A glutamine stood partway along one helix of our target, offering its polar side chain among leucines and an isoleucine. That target was an HTH hxlR-type domain-containing protein from Mesorhizobium, and the binder was a nanobody. Nothing here rests on binding measurements: every structure and every outcome was computed.

The target sequence: MINSTSDRSEDEDRVVHELFADKWTILVLQAIYRAESALRFNVLKRQLVGITQKTLTQSLRRLERNGLISRRLVDTAPPGVEYSVTDLGRSVRTLLNAIHHWTHDNADQITRAQHLFDQKQPKPSNGAW

The starting nanobody: DVQLVESGGGLVQPGGSLRLSCAASGDISRFNTMGWYRQAPGKQRELVATISSGGDTNYADSVKGRFTISRDNAKNTVYLQMNSLRPEDTAVYYCNALRLGLYSPFVDYWGQGTLVTVSS

The two are predicted to dock like this:
């Protein structure tokens, strides 16, 4: 069964969903924010210790496809590619800050709730989690 | 807030060795990456080596095979063992600690630097 495309509001939400699909896409964007200039692929990979080349490539494609970063071919020997944040990409910082501030302001309450929940949970008998 | 203090710099002849230390005023296990950068006179600061909290290391091509970065979490200290030193390694060496932020900006902490001079 093929569902018809939902209304415009659901399509708009998919952009945000793609950005938040995994932590690496956000961390790549943050690394480019940190740089005051365009960055090469290998520089990003070194800054984001633990990211695979496949994951970095996928994150960069996702960011570029959504207009949050731009990709530029540079005429060097050997030729290279550089990435920089767009004005649209910069505007995402407001969204990230709102998430951070909410989490920071509520961290103690959240931690307390987690502890109370964990204290009341029966221990799993066979490691089923 | 953390303070980073580098030590171990000095004058050494080509081919010699030095070990740099970076002592942190707090728990270094909370940083995603610790690293060493260097800046030669008239040049931009460049990355030399990084080490993650999990022990993964990365090196600039110019120092691979000669330099080794390591960390001791119990002492809150990061080391750079520099072997087979060359005159082009002459620079001020800076320790860096980086805390990644998923939703908050990345936070960098920098030491004041330690001078390494390689000359005959």
């Amino acid at each position: 069964m093929i569902n018809s495309t939902s209304d415009r509001s659901e399509d708009e939400d998919r952009v945000v969903h793609e950005l938040f699909a995994d932590k690496w896409t956000i961390l790549v964007l943050q690394a480019i924010y940190r740089a005051e200039s365009a960055l090469r692929f290998n520089v990003l990979k070194r800054q984001l210790v633990g990211i695979t080349q496949k994951t970095l490539t996928q994150s960069l494609r996702r960011l570029e496809r959504n207009g949050l970063i731009s990709r530029r071919l540079v005429d060097t020997a050997p030729p290279g590619v550089e990435y920089s944040v767009t004005d649209l990409g910069r505007s995402v910082r407001t969204l990230l800050n709102a998430i951070h501030h909410w989490t920071h302001d509520n961290a103690d309450q959240i931690t307390r709730a987690q502890h109370l929940f964990d204290q009341k949970q029966p221990k799993p008998s066979n490691g089923a989690w | 807030d953390v303070q980073l203090v580098e030590s171990g710099g000095g004058l050494v002849q080509p081919g010699g060795s030095l070990r740099l230390s970076c002592a942190a005023s707090g728990d270094i296990s909370r940083f995603n990456t610790m690293g060493w950068y260097r800046q030669a006179p008239g040049k931009q600061r460049e990355l030399v080596a990084t080490i993650s909290s999990g022990g993964d290391t990365n090196y600039a091509d110019s120092v691979k095979g000669r330099f080794t970065i390591s960390r001791d979490n119990a002492k809150n200290t990061v080391y750079l063992q520099m072997n087979s030193l060359r005159p082009e390694d002459t620079a001020v060496y800076y320790c860096n600690a980086l805390r990644l932020g998923l939703y908050s900006p990345f936070v960098d902490y920098w030491g004041q630097g330690t001078l390494v001079t390689v000359s005959s």

I numbered both chains sequentially, without an antibody numbering scheme. The glutamine was the target's Q30, and in the starting model it hydrogen-bonded to the backbone of the nanobody's G101, L102 and S104, all in CDR3. Around it, the binder's L102, Y103 and F106 lay against the target's helices, while its D108 paired with the target's R34. CDR2 and the framework met a neighbouring patch around the target's R46 and V49. Each candidate was made from the best design so far, which I call the template, and compared with it.

We began with S52K and D56I in CDR2 and L102G in CDR3, and the predicted effect was strongly negative. S52 had rested on the target's V49, D56 had grazed it, and L102 had packed against the target's K23, I26 and L27. The candidate had no reliable bound pose. Glycine removes the whole leucine side chain, a plausible cause, though the CDR2 changes may have contributed.

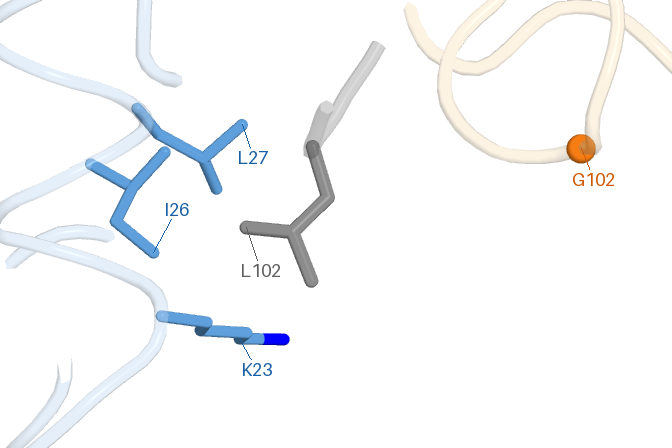
L102G laid onto the template's pose beside the target's K23, I26 and L27, with the old side chain gray, the new one orange and target residues blue. In every panel, a dashed line is a polar contact in that particular model; the description keeps to bonds found in a majority of the models.

Next came S104K and P105T in CDR3, for a large predicted loss. Serine had sat against the target's H100 with its backbone bonded to Q30, and proline had touched the target's R93. Afterwards the nanobody could not be placed with confidence. A long, positive lysine may have fitted badly, or the loop may have missed proline's rigidity.

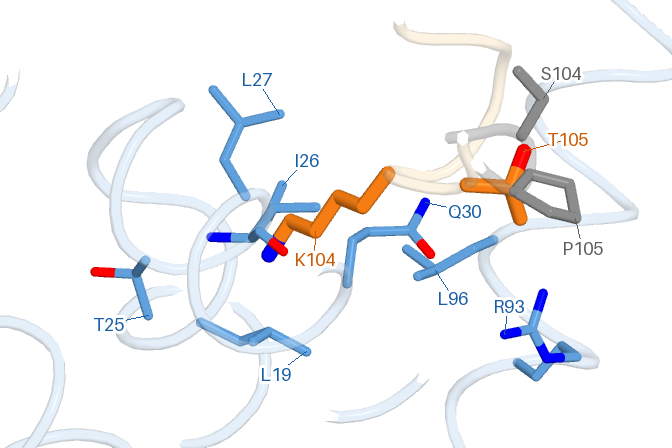
S104K and P105T laid onto the template's pose, near the target's I26, L27, Q30, R93 and L96.

T33S in CDR1, together with S53D and N58D in CDR2, gave a predicted gain. N58 had simply packed on the target's R46, whereas the negatively charged aspartate formed a salt bridge with it. Position 33 remained at the fringe, position 53 made no lasting contact, and G101 lost its backbone bond to Q30. The charge pair was the likeliest explanation, although it was not tested alone. This candidate became the template.

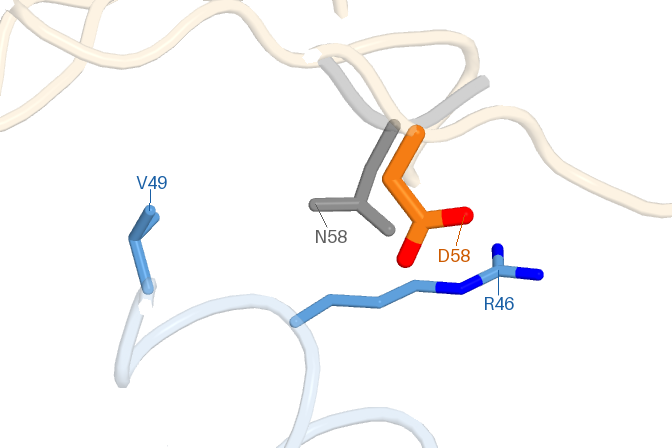
N58D with the target's R46 and V49.

With S104G and F106W in CDR3, the predicted effect was negative. Glycine kept the backbone bond to Q30 but gave up serine's packing on the target's H100. Tryptophan touched the same target residues as phenylalanine, namely L27, Q30, A31, R34 and L48, so the bigger ring reached nothing new. The binder's D58 also lost its salt bridge, suggesting that the disturbance spread beyond the loop.

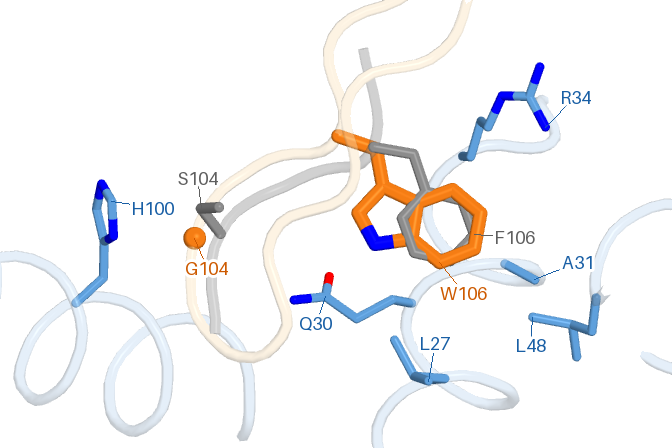
S104G and F106W among the target's L27, Q30, A31, R34, L48 and H100.

Another CDR3 candidate combined L102I, Y103N and D108N, and brought a large predicted loss. In the template, Y103 had spread across the target's F20, I26, L96, I99 and H100. The changes took away that ring, reshaped the leucine beside it and removed the charge that paired with the target's R34. No credible pose remained, and any of them could have been responsible.

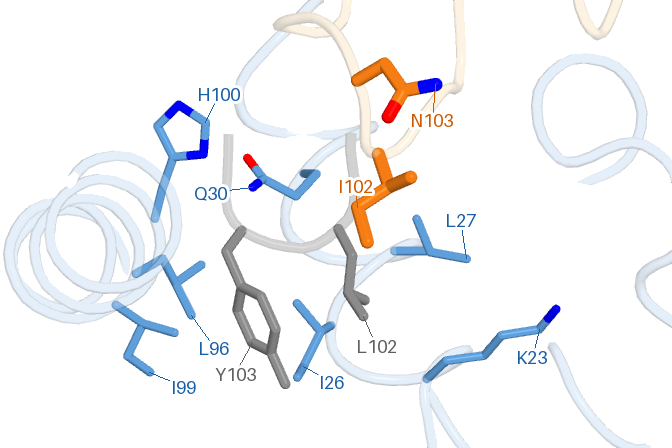
L102I and Y103N laid onto the template's pose, with the target's K23, I26, L27, L96, I99 and H100.

For D58Q in CDR2 with L102W in CDR3, the predicted effect was sharply negative. Glutamine lacks the charge that D58 had offered the target's R46, and tryptophan is much bulkier than the leucine that had lain against K23, I26 and L27. Both patches were thus altered at once, and the model found no convincing way to dock the candidate.

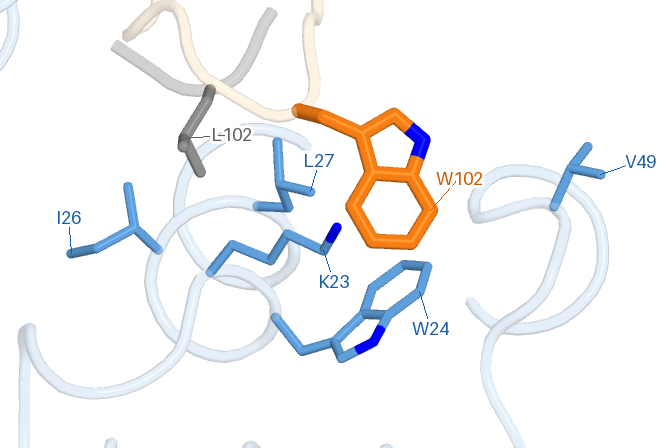
L102W near the target's K23, W24, I26 and L27.

Y103V, on its own in CDR3, produced a large predicted loss. The tyrosine had covered a largely hydrophobic surface running from the target's F20 to L96, I99 and H100, and with valine there was no dependable pose. Hydrophobic character alone was therefore not enough. I inferred that a short, branched side chain could not supply the reach and flat face of the ring.

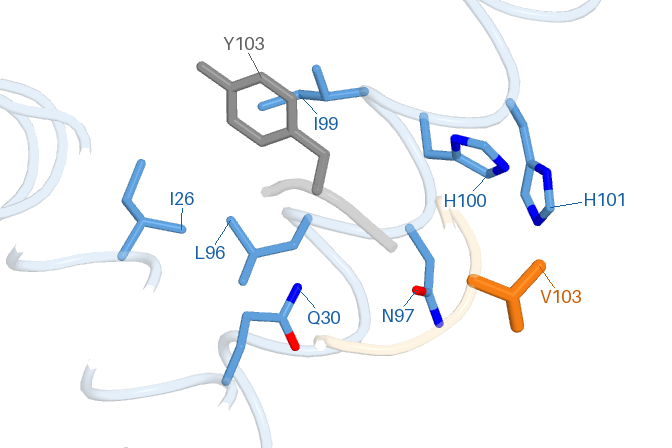
Y103V laid onto the template's pose, with the target's I26, Q30, L96, I99 and H100.

L98I, also in CDR3, led to a predicted loss. Leucine had packed on the target's R34, while isoleucine met the target's Q47 instead. Elsewhere in the binder, F106 came away from L27 and L48, and D58 lost its salt bridge. These side chains are isomers, so moving the branch closer to the backbone seems to have been enough to shift the fit.

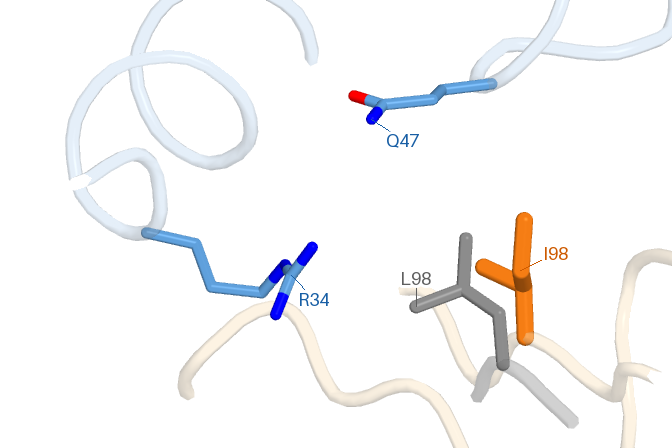
L98I with the target's R34 and Q47.

Then came S52N and D53S in CDR2 with Y103F in CDR3, and the predicted effect was heavily negative. The pose became too uncertain to read contacts from. Phenylalanine kept the ring that had covered the target's F20 and its neighbours, dropping only the hydroxyl. That hydroxyl may have mattered, but so may the larger asparagine where S52 had rested on the target's V49.

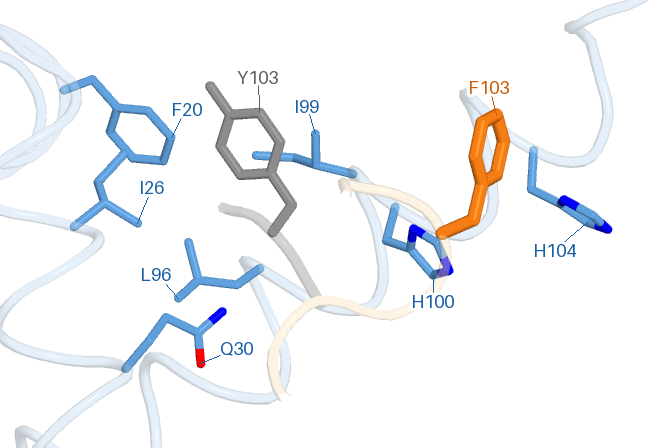
Y103F laid onto the template's pose, among the target's F20, I26, L96, I99 and H100.

M34V in CDR1 and G101R in CDR3 yielded a predicted gain. Position 34 made no steady contact before or after. Like glycine, arginine only brushed the target's L27 and Q30, though it now brushed H100 too, and the binder's L100 regained a contact with the target's L48. A better-seated loop was one possibility, but these light contacts did not settle which change helped. Both were carried into the new template.

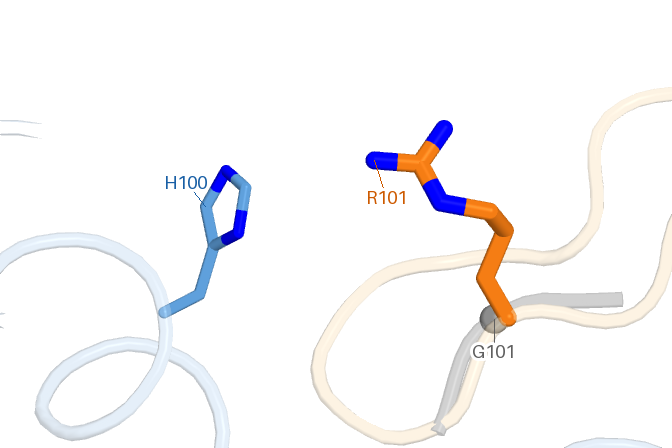
G101R beside the target's H100.

The CDR3 pair L102Y and S104N resulted in a large predicted loss. Asparagine added a hydrogen bond to the target's H100, and the binder's R101 and P105 picked up Q30 and R93 respectively. However, tyrosine at 102 no longer reached the target's I26, and the neighbouring Y103 came off F20 and H100. Apparently the new contacts could not make up for the lost packing.

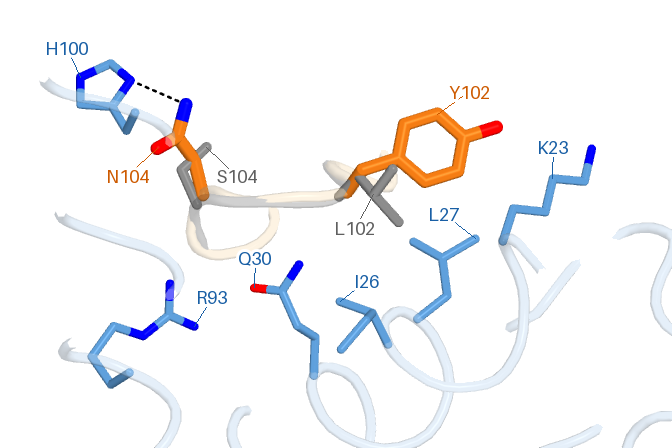
L102Y and S104N with the target's K23, I26, L27, Q30, R93 and H100.

When N32I in CDR1 was joined with L102I in CDR3, the predicted effect was strongly negative. N32 had only skimmed the target's V49, whereas L102 had been well engaged with K23, I26 and L27. No trustworthy pose emerged. Both candidates carrying isoleucine at 102 had now lost their pose, which pointed to a need for leucine's shape, though neither isolated that change.

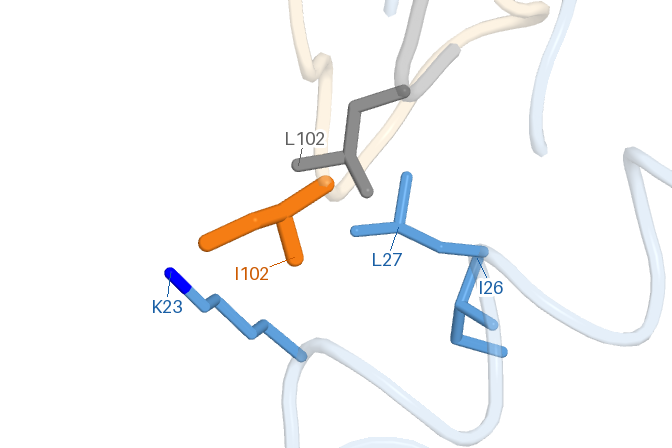
L102I against the target's K23, I26 and L27.

L102Q alone gave a predicted loss. Glutamine kept the target's K23 and hydrogen-bonded to the backbone of D22, but let go of I26, L27 and Q30. The binder's Y103 also left the target's L96 and H100, and F106 left R34. New bonds from the binder's N96 to R34 and from R101 to Q30 did not compensate. A polar amide seemed a poor substitute for leucine on this hydrophobic helix face.

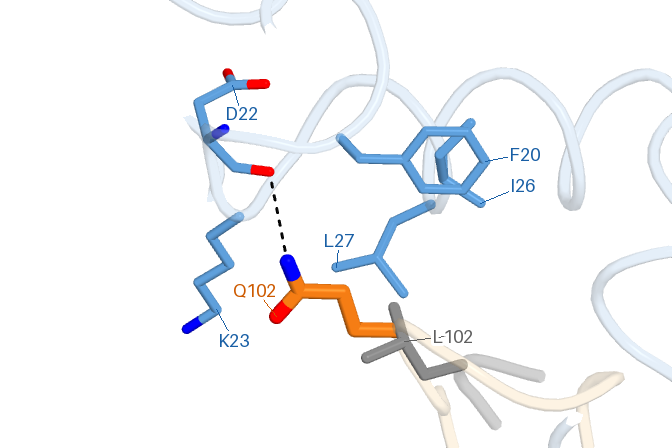
L102Q with the target's F20, D22, K23, I26 and L27.

For R99H in CDR3, the predicted effect was positive. Neither arginine nor histidine made steady contact with the target. Yet the binder's framework L47 gained a backbone hydrogen bond to the target's R46 and packing on Q47, and T50 in CDR2 bonded to the backbone of R46. The effect was presumably indirect, perhaps through loop shape or reduced positive charge near a basic site. This became the template.

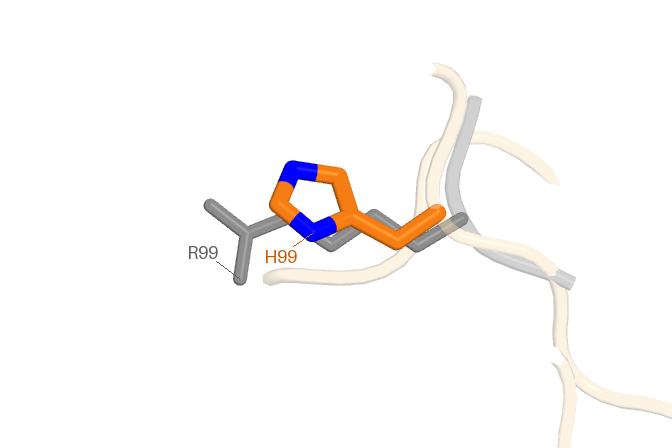
R99H, with no target residue close enough to be drawn.

D56Q in CDR2 with S104T in CDR3 left the prediction essentially unchanged. Aspartate had packed on the target's G50, while glutamine only grazed V49 and G50. Threonine preserved both the backbone bond to Q30 and the packing on the target's H100, as might be expected of a small relative of serine. The template was kept.

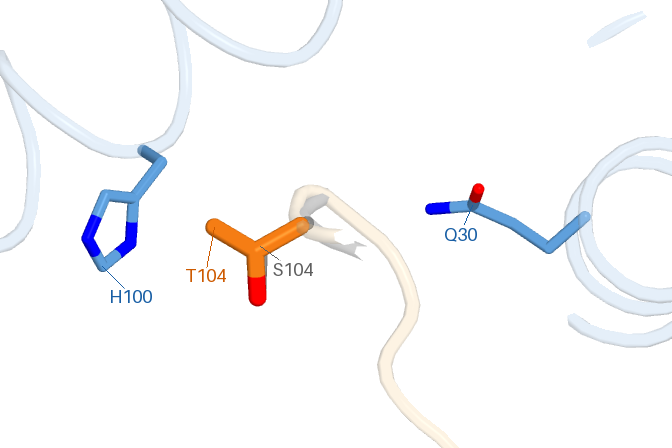
S104T with the target's Q30 and H100.

T50V and I51Y in CDR2, combined with Y103H in CDR3, came out as a large predicted loss. Valine lacks the hydroxyl with which T50 could bond to the backbone of the target's R46, and tyrosine added bulk where I51 had scarcely met V49. Histidine offered a smaller, more polar ring to the surface around the target's F20. With no reliable pose, I could not separate these effects.

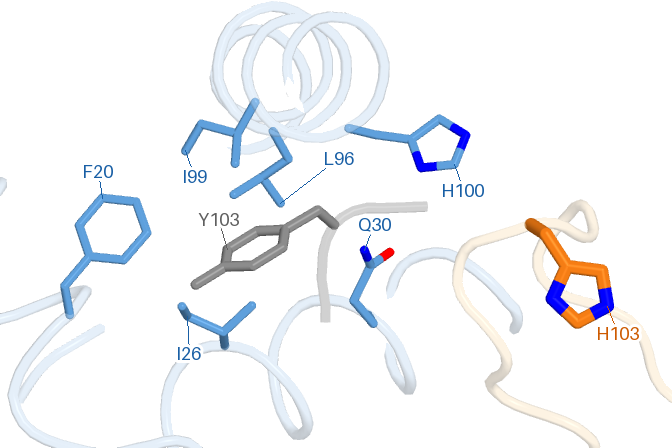
Y103H laid onto the template's pose, with the target's F20, I26, L96, I99 and H100.

With T50I in CDR2 and Y103S in CDR3, the predicted effect was steeply negative. Isoleucine again removed the hydroxyl beside the target's R46, and serine was probably too small to cover F20, L96, I99 and H100. This candidate could not be docked with confidence either. The result agreed with the other replacements of Y103, while leaving the separate role of T50 uncertain.

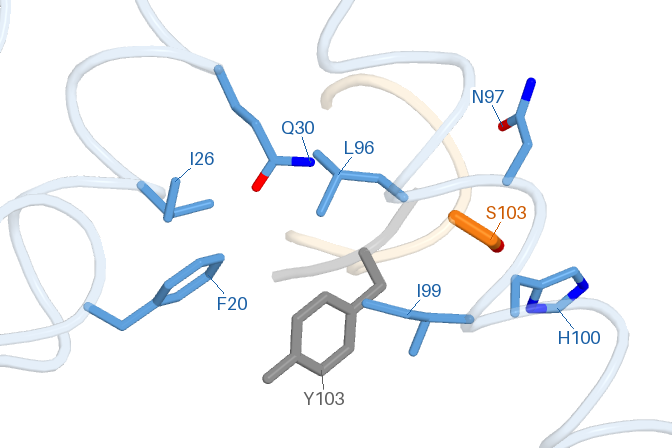
Y103S near the target's F20, I26, L96, I99 and H100.

The best design overall was the template that emerged from R99H, carrying T33S, M34V, S53D, N58D, R99H and G101R. It represented a large predicted gain over the start, with a moderately confident interface.

Its sequence: DVQLVESGGGLVQPGGSLRLSCAASGDISRFNSVGWYRQAPGKQRELVATISDGGDTDYADSVKGRFTISRDNAKNTVYLQMNSLRPEDTAVYYCNALHLRLYSPFVDYWGQGTLVTVSS

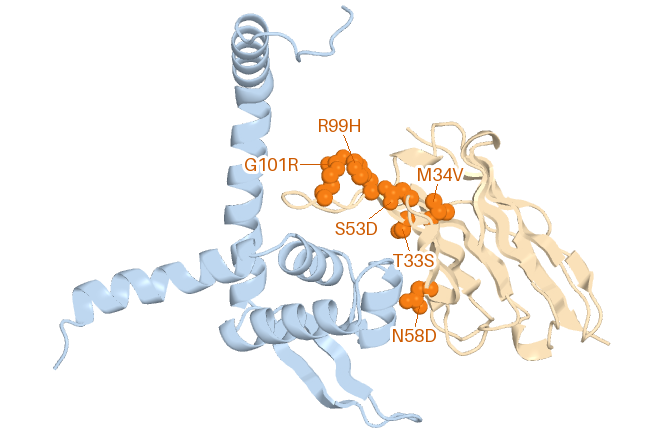
The whole final complex, with the target pale blue, the binder pale orange and the side chains that differ from the start as orange spheres.

So what did this target want? Above all, the predictions favored a CDR3 with leucine at 102 against the target's K23, I26 and L27, and tyrosine at 103 across F20, L96, I99 and H100. They favored a loop backbone bonded to Q30, with a small serine or threonine at 104. The binder's L100 and F106 completed the hydrophobic packing, while L98 and an acidic D108 met the target's R34. At the other patch, the best models placed aspartate at 58 against the target's K45 and R46, threonine at 50 by the R46 backbone, and serine at 52 on V49.

The predictions argued against shrinking Y103, making L102 polar, branching L98 nearer the backbone, or trading hydrophobic packing for extra hydrogen bonds. Every candidate that replaced L102 or Y103 fared worse, though most carried other changes too. The predicted gains came with that core left intact, from a complementary charge and changes around the edge of the interface.